Biochemist: Which surface of the target does this nanobody cover? The target is prephenate dehydrogenase from Alteromonadaceae, possibly just one domain of it.

Target sequence: MNQVIDSLKQNLQLLYRKALDADARLDQLSAQGKGKFQQIFPAHAGFGTDNTRFSPYVAEVAEQVLQIEQAIDTPEPELIADTVKKMELLFSTLANFSASLKS

Starting nanobody: QVQLQESGGGLVQAGGSLRLSCAASGTTVSINVSGWYRQAPGKEREFVATILWDGSTDYADSVKGRFTISRDNAKNTVYLQMNSLKPEDTAVYYCAVGDIKKNGRVYWGQGTQVTVSS

The predicted pose of the binder on its target:
């Protein structure tokens, strides 16, 4: 369990770094008039927020990591699985976004 | 209303040290994610360091071993101890707090200038 929580925290720090960098780039594009931005994820992706920036989604995942860490008993397996799924979606989407900027 | 006030910047010789402070109000640093970013003239903002609610830290490779992020929960303040400063560290340094309970809003300070002369 501690190894899982430590891994989630390491990934969370990496996600914040990547998300804030991506959001800064989105802000630049918006200021240049070069974009009409939609929600990063559709509602069926399972996030409770909708936003045109990445960091609010990362913060939702951060709250889930905190819940896992603070569980009095063993954390619900479904919460851990949902957290991992959301992290994978964020990493994949951030990678695709970064790749689109280089083309 | 969240406010972040950075201080501690200035002019320093290469090899010297500075300690930056970020005093927060309207948000609580001990339960959120805090960090430092910097922006040099003509460059994009870059990551420097983060600290999580449990005290776990991460650093950019370029500052690892020279910079230390910390916080004082009683003062609601985040610090960046910068040692062995290089001219390449010259930038405006910004404190950031990601408030996980308020829809993930990230708050930024106004920045403090750090200038490292050779």
């Amino acid at each position: 369990m501690n190894q899982v929580i430590d891994s989630l925290k390491q990934n969370l720090q990496l996600l914040y770094r990547k998300a804030l960098d991506a959001d800064a780039r989105l802000d630049q594009l918006s200021a240049q008039g070069k974009g009409k931005f939609q929600q990063i994820f559709p509602a069926h992706a399972g996030f409770g927020t909708d936003n045109t920036r990445f960091s609010p989604y990362v913060a939702e995942v951060a709250e889930q990591v905190l819940q896992i860490e603070q569980a009095i008993d063993t954390p619900e397996p479904e919460l851990i699985a949902d957290t991992v799924k959301k992290m994978e979606l964020l990493f994949s989407t951030l990678a695709n976004f970064s790749a689109s900027l280089k083309s | 209303q969240v406010q972040l006030q950075e201080s501690g910047g200035g002019l320093v010789q290469a090899g010297g040290s500075l300690r930056l402070s970020c005093a927060a109000s309207g948000t609580t640093v001990s339960i959120n994610v805090s960090g430092w970013y910097r922006q040099a003239p003509g460059k994009e903002r870059e990551f420097v360091a983060t600290i999580l609610w449990d005290g776990s830290t991460d650093y950019a490779d370029s500052v690892k071993g020279r910079f230390t992020i910390s916080r004082d929960n009683a003062k609601n303040t985040v610090y960046l101890q910068m040692n062995s400063l290089k001219p390449e560290d010259t930038a405006v340094y910004y404190c950031a707090v990601g408030d996980i309970k308020k829809n993930g809003r990230v708050y930024w300070g106004q920045g403090t200038q750090v200038t490292v002369s050779s």

Structural biologist: It covers a helical face, with Lys9, Gln13, Tyr16, Arg17 and Leu20 along one stretch and Ala62, Glu63, Val65, Leu66 and Glu69 along another. Numbering is sequential along each chain, with no antibody scheme. Every structure and outcome here is a computed prediction, not a laboratory measurement.

Biochemist: The first step is p.Ile100Val, in the binder's CDR3. Ile100 rests on target Ala62. What happens?

Structural biologist: It ranks worse than the starting design, which remains the baseline. No reliable pose emerges. Valine is one carbon smaller and may fill the space less well.

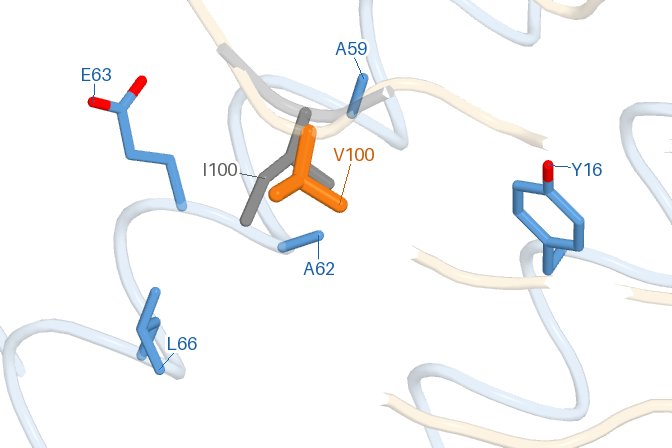
The p.Ile100Val mutation near target Ala62 and Leu66, with the old side chain gray, the new one orange and target residues blue. Each close-up shows one of several predicted models, with close polar atoms joined by dashes; a bond that most other predictions lack is treated as absent in the text.

Biochemist: Next is p.Ser56Asn + p.Gly104Phe. In CDR2, Ser56 has a backbone hydrogen bond with target Gln13, while CDR3's Gly104 grazes target Ser55, Pro56 and Ala59.

Structural biologist: Predicted binding is greatly reduced, and the binder's placement becomes uncertain. The ring might crowd the target, but either mutation could be responsible.

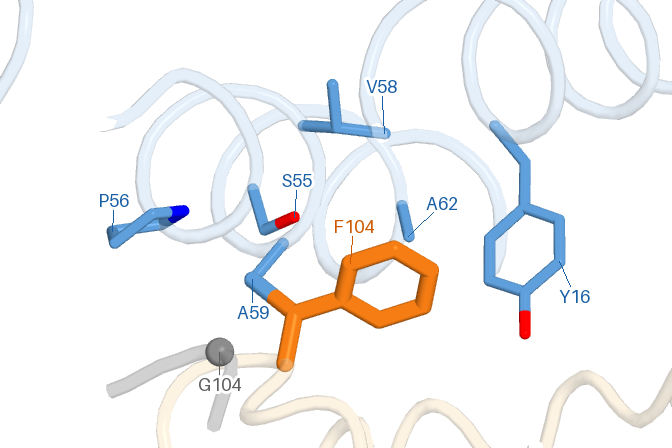
The p.Gly104Phe mutation beside target Ser55, Pro56 and Ala59.

Biochemist: What about p.Trp53Pro + p.Asn103Asp? CDR2's Trp53 lies against target Leu12, Ala62, Val65 and Leu66 and hydrogen-bonds to Glu69. CDR3's Asn103 just brushes target Pro56.

Structural biologist: The pair ranks far worse, with no dependable pose. I suspect the loss of tryptophan's broad hydrophobic contact, although the added charge isn't tested separately.

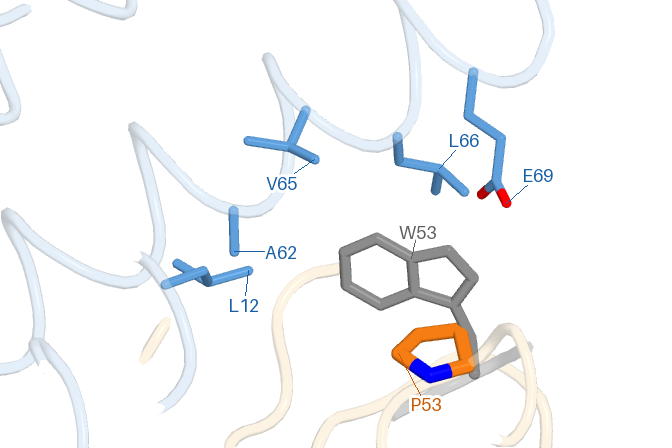
The p.Trp53Pro mutation laid onto the earlier design's pose, with target Leu12, Val65, Leu66 and Glu69.

Biochemist: And p.Ser56Lys, at the serine with the backbone bond to target Gln13?

Structural biologist: Predicted binding is essentially unchanged, so the baseline stays. Lysine keeps that bond and leans on target Lys9 and Gln10, while binder Lys101 loses its salt bridge to target Glu63. The gains and losses may cancel.

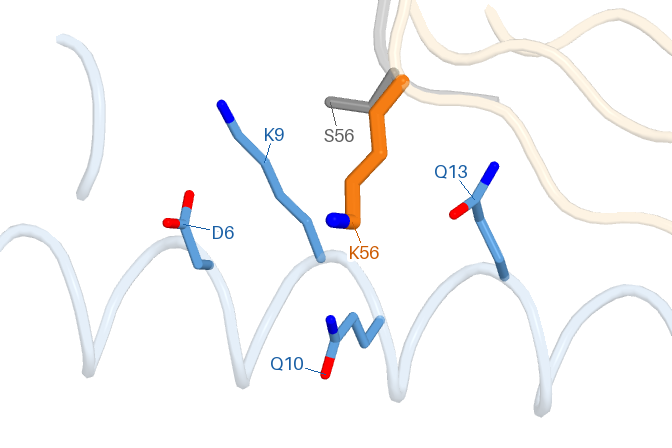
The p.Ser56Lys mutation near target Lys9, Gln10 and Gln13.

Biochemist: Now p.Asp54Tyr, in CDR2. Asp54 lies against target Lys9 and forms a salt bridge with it, but also sits near the like charge of target Glu69.

Structural biologist: It underperforms badly in silico, and the complex can't be modelled with confidence. The salt bridge probably outweighs the repulsion, or the ring may simply not fit.

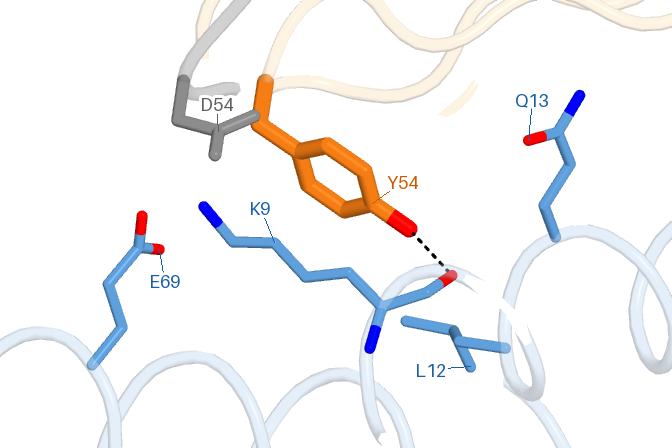
The p.Asp54Tyr mutation with target Lys9 and Glu69.

Biochemist: How does p.Leu52Phe + p.Thr57Leu fare? Both are in CDR2, where Leu52 contacts target Lys9 and Gln13, and Thr57 only skims Gln13.

Structural biologist: It ranks far worse and has no trustworthy pose. Phenylalanine could be too bulky against that helix, though I can't separate the two effects.

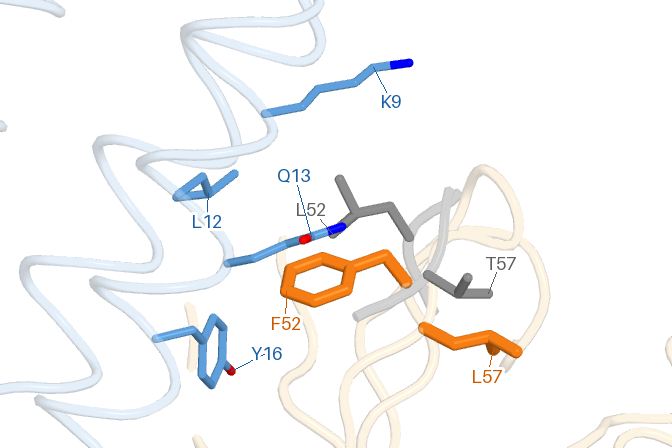
The p.Leu52Phe + p.Thr57Leu mutations beside target Lys9 and Gln13.

Biochemist: Then comes p.Leu52Gln + p.Gly104Ser, changing that same leucine and the glycine at the edge of target Ser55, Pro56 and Ala59.

Structural biologist: Predicted binding drops sharply, again without a clear pose. Leucine's shape and nonpolar surface may suit the carbon chain of target Lys9, but both of its replacements come with a second mutation.

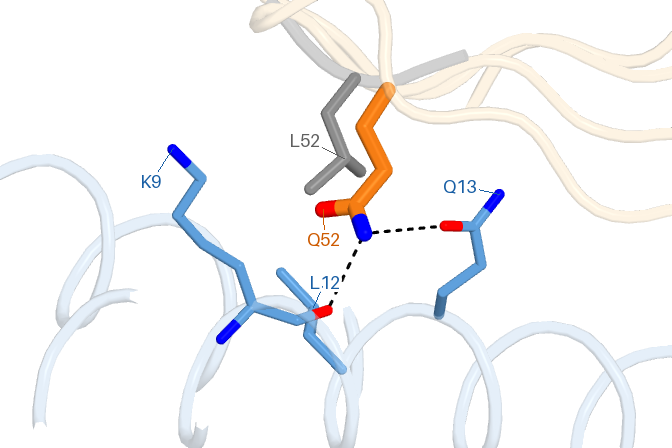
The p.Leu52Gln mutation near target Lys9, Leu12 and Gln13.

Biochemist: What does p.Trp53Asp do alone, replacing the ring that covers target Leu12, Ala62, Val65 and Leu66 and bonds to Glu69?

Structural biologist: It ranks far worse, with no settled placement. This isolates position 53. Aspartate would leave the hydrophobic patch uncovered and bring negative charge toward target Glu69, and both effects are likely costly.

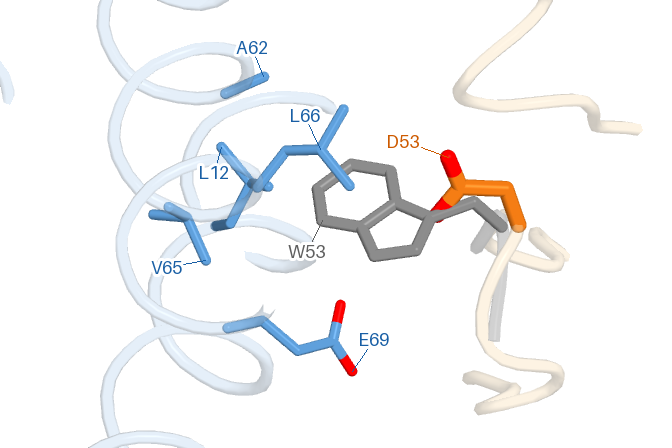
The p.Trp53Asp mutation laid onto the earlier design's pose, with target Leu12, Val65, Leu66 and Glu69.

Biochemist: Next is p.Asp58Tyr + p.Gly104Leu. Asp58, in CDR2, touches target Gln13, and Gly104 has only its faint contact with target Ser55, Pro56 and Ala59.

Structural biologist: This outperforms the baseline by a wide margin in silico and replaces it. Tyr58 spans target Gln10 and Gln13, and Leu104 settles against target Tyr16, Val58 and Ala59. The binder's Ile100, Asn103 and Val106 also gain contact with target Leu66, Pro56 and Tyr16, respectively, although its Leu52 and Ser56 let go of Gln13. The larger side chains plausibly bury more surface, but this step can't divide the credit.

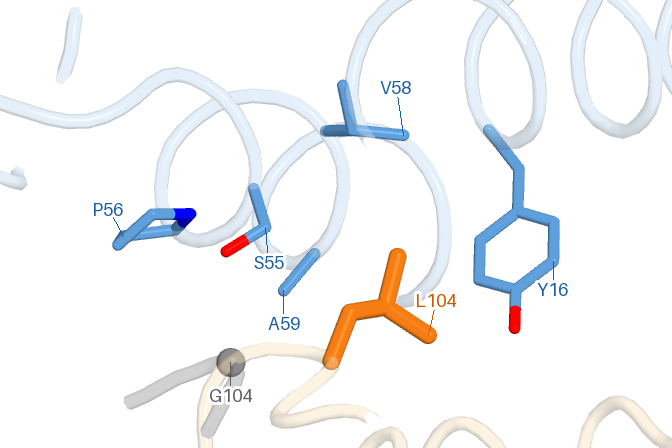
The p.Gly104Leu mutation among target Tyr16, Val58 and Ala59.

Biochemist: On that baseline, what about p.Val33Ile? CDR1's Val33 sits against target Tyr16.

Structural biologist: Predicted binding is improved, and the mutation is carried forward. Ile33 still meets that tyrosine, which gains a hydrogen bond to the backbone of binder Gly98. The extra carbon may make the fit snugger.

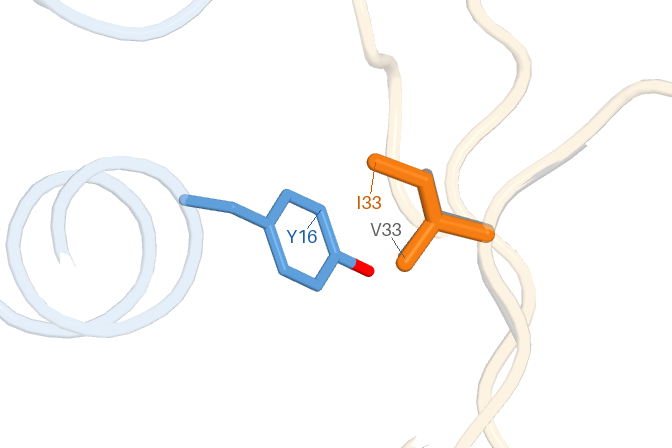
The p.Val33Ile mutation beside target Tyr16.

Biochemist: And p.Tyr58Asp, which swaps the ring on target Gln10 and Gln13 for the original residue?

Structural biologist: It ranks worse, so tyrosine stays. Aspartate keeps Gln13, loses Gln10 and forms a salt bridge with target Arg17. Binder Thr50 and Leu52 also regain Gln13, and Thr50 meets target Tyr16. Even so, a broad ring across the glutamines appears more useful than an ion pair that may be exposed to water.

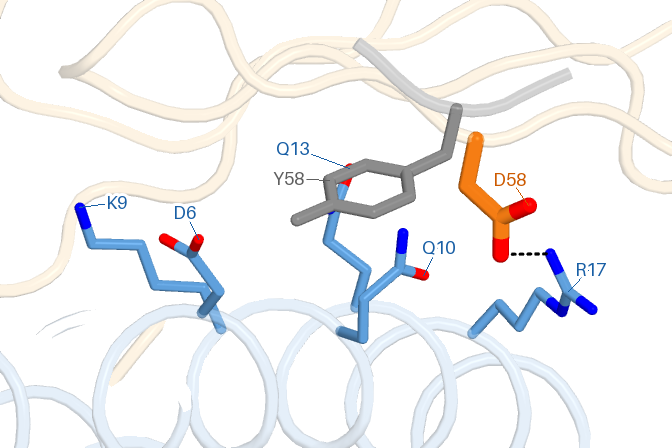
The p.Tyr58Asp mutation with target Gln10, Gln13 and Arg17.

Biochemist: Now p.Gly98Phe, in CDR3, where the glycine's backbone bonds to target Tyr16.

Structural biologist: This ranks better and becomes the baseline. Phe98 lies against target Tyr16 and Leu20, probably filling space that glycine leaves empty. The tyrosine now contacts and hydrogen-bonds to binder Thr50, while losing touch with binder Leu104 and Val106.

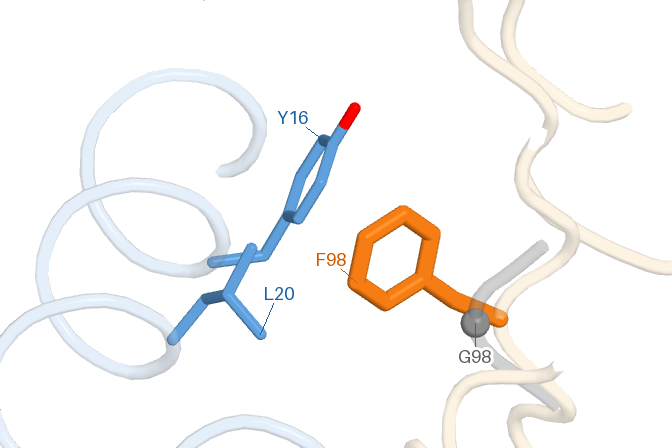
The p.Gly98Phe mutation next to target Tyr16 and Leu20.

Biochemist: What follows from p.Asp54Glu + p.Phe98Ser? Asp54 pairs with target Lys9 near Glu69, and Phe98 covers target Tyr16 and Leu20.

Structural biologist: The variant underperforms in silico. Glu54 keeps the salt bridge but now presses against the like-charged Glu69. Ser98 touches and hydrogen-bonds to Tyr16 without reaching Leu20, and binder Thr50 loses its own bond to Tyr16. Repulsion, lost hydrophobic contact or both could explain it.

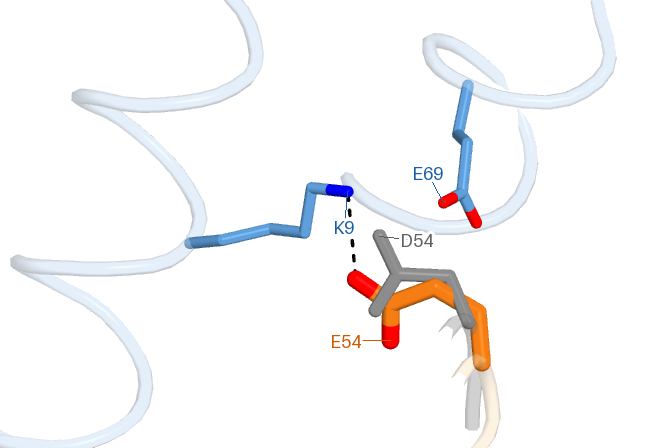
The p.Asp54Glu mutation with target Lys9 and Glu69.

Biochemist: Consider p.Ile33Leu + p.Trp53Phe. Ile33 meets target Tyr16, while Trp53 rests on target Leu12, Val65 and Leu66 and bonds to Glu69.

Structural biologist: Predicted binding is much reduced, and no convincing pose remains. Phenylalanine is smaller and lacks the indole NH that can donate to Glu69, which fits the other results at 53. Leucine's different branching could also contribute.

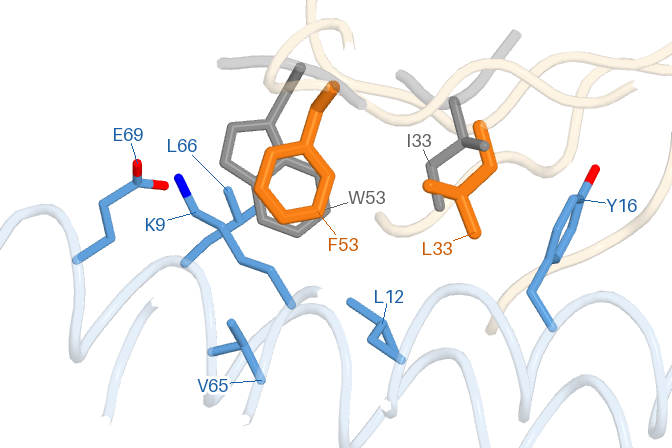
The p.Ile33Leu + p.Trp53Phe mutations with target Leu12, Tyr16, Val65, Leu66 and Glu69.

Biochemist: How about p.Leu104Phe, where the leucine sits on target Val58 and Ala59?

Structural biologist: It ranks worse than the baseline. Phe104 keeps Ala59 but trades Val58 for target Pro56. Binder Phe98 leaves target Leu20 for Ser55, Val58 and Ala59, and binder Thr50 loses target Tyr16. The larger ring seems to disturb its neighbours' fit.

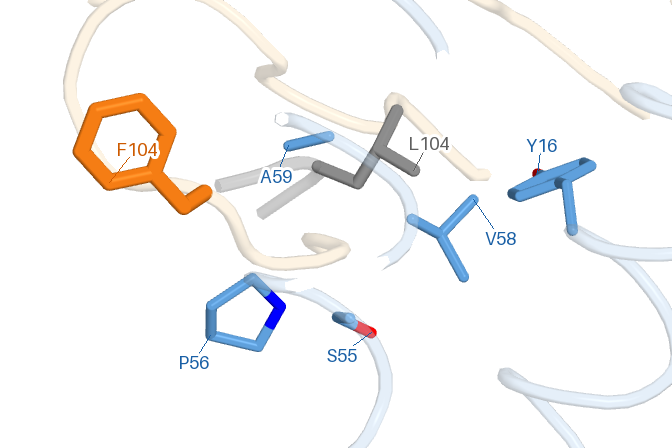
The p.Leu104Phe mutation near target Pro56, Val58 and Ala59.

Biochemist: Then there is p.Ser34Pro + p.Asp54Glu. CDR1's Ser34 hardly reaches target Tyr16, and Asp54 has its salt bridge to target Lys9.

Structural biologist: It underperforms heavily in silico, with the pose left in doubt. Glu54 is compatible with a pose in its earlier pairing, so I suspect proline, which could distort the backbone beside binder Ile33. Neither mutation is tested alone.

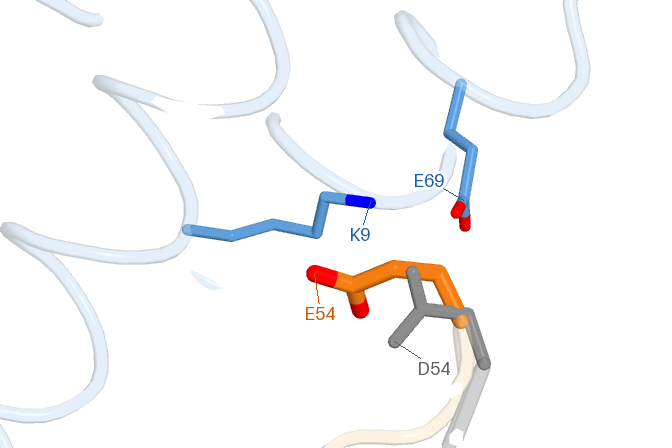
The p.Asp54Glu mutation laid onto the earlier design's pose, with target Lys9 and Glu69.

Biochemist: And p.Val106Asp? This CDR3 valine touches target Leu20.

Structural biologist: Predicted binding is about unchanged, and valine is retained. Aspartate still touches Leu20, while binder Trp53 gains target Lys9 and binder Ile100 loses target Glu63. The position may be exposed enough to tolerate a charge.

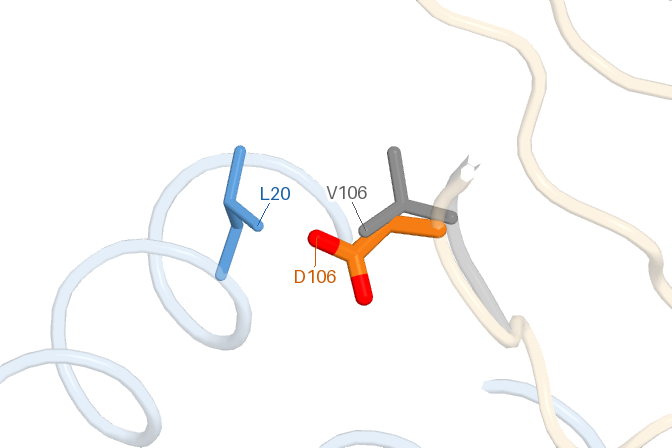
The p.Val106Asp mutation beside target Leu20.

Biochemist: Which design comes out best overall?

Structural biologist: The one carrying p.Val33Ile + p.Asp58Tyr + p.Gly98Phe + p.Gly104Leu. It ranks far better than the start, and its interface is predicted with confidence.

Final nanobody: QVQLQESGGGLVQAGGSLRLSCAASGTTVSINISGWYRQAPGKEREFVATILWDGSTYYADSVKGRFTISRDNAKNTVYLQMNSLKPEDTAVYYCAVFDIKKNLRVYWGQGTQVTVSS

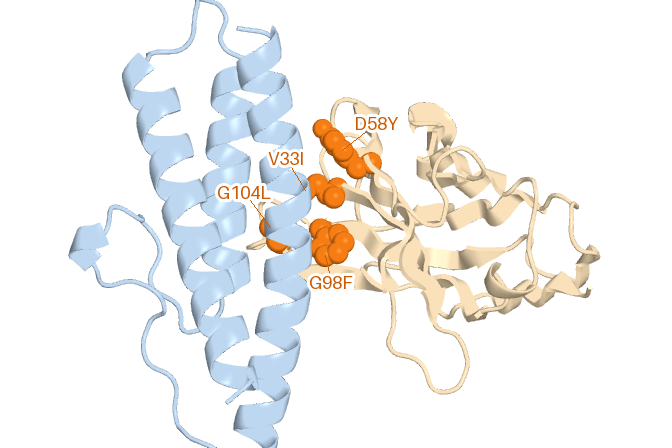
The whole final complex, with the target pale blue, the binder pale orange and the side chains that differ from the start as orange spheres.

Biochemist: So what does this target want from a binder?

Structural biologist: The predictions favor well-fitted nonpolar cover around target Tyr16 and Leu20. Binder Ile33 meets the tyrosine, Thr50 hydrogen-bonds to it, and Phe98 spans both residues. Framework Tyr37 and Trp108 also cover Leu20, though neither is varied.

They also favor tryptophan at binder position 53, covering target Leu12, Val65 and Leu66 and bonding to Glu69, with a short acidic side chain at 54 for target Lys9. Tyrosine at 58 suits the target's glutamines, leucine at 104 suits target Val58 and Ala59, and isoleucine is preferred to valine at 100. Leucine at 52 looks worth keeping, on less direct evidence, while 56 and 106 each tolerate the charged residue tried.

They argue against replacing the binder's Trp53, putting tyrosine at 54 or phenylalanine at 104, and trading the ring at 58 for a salt bridge. More tentatively, they disfavor proline at 34.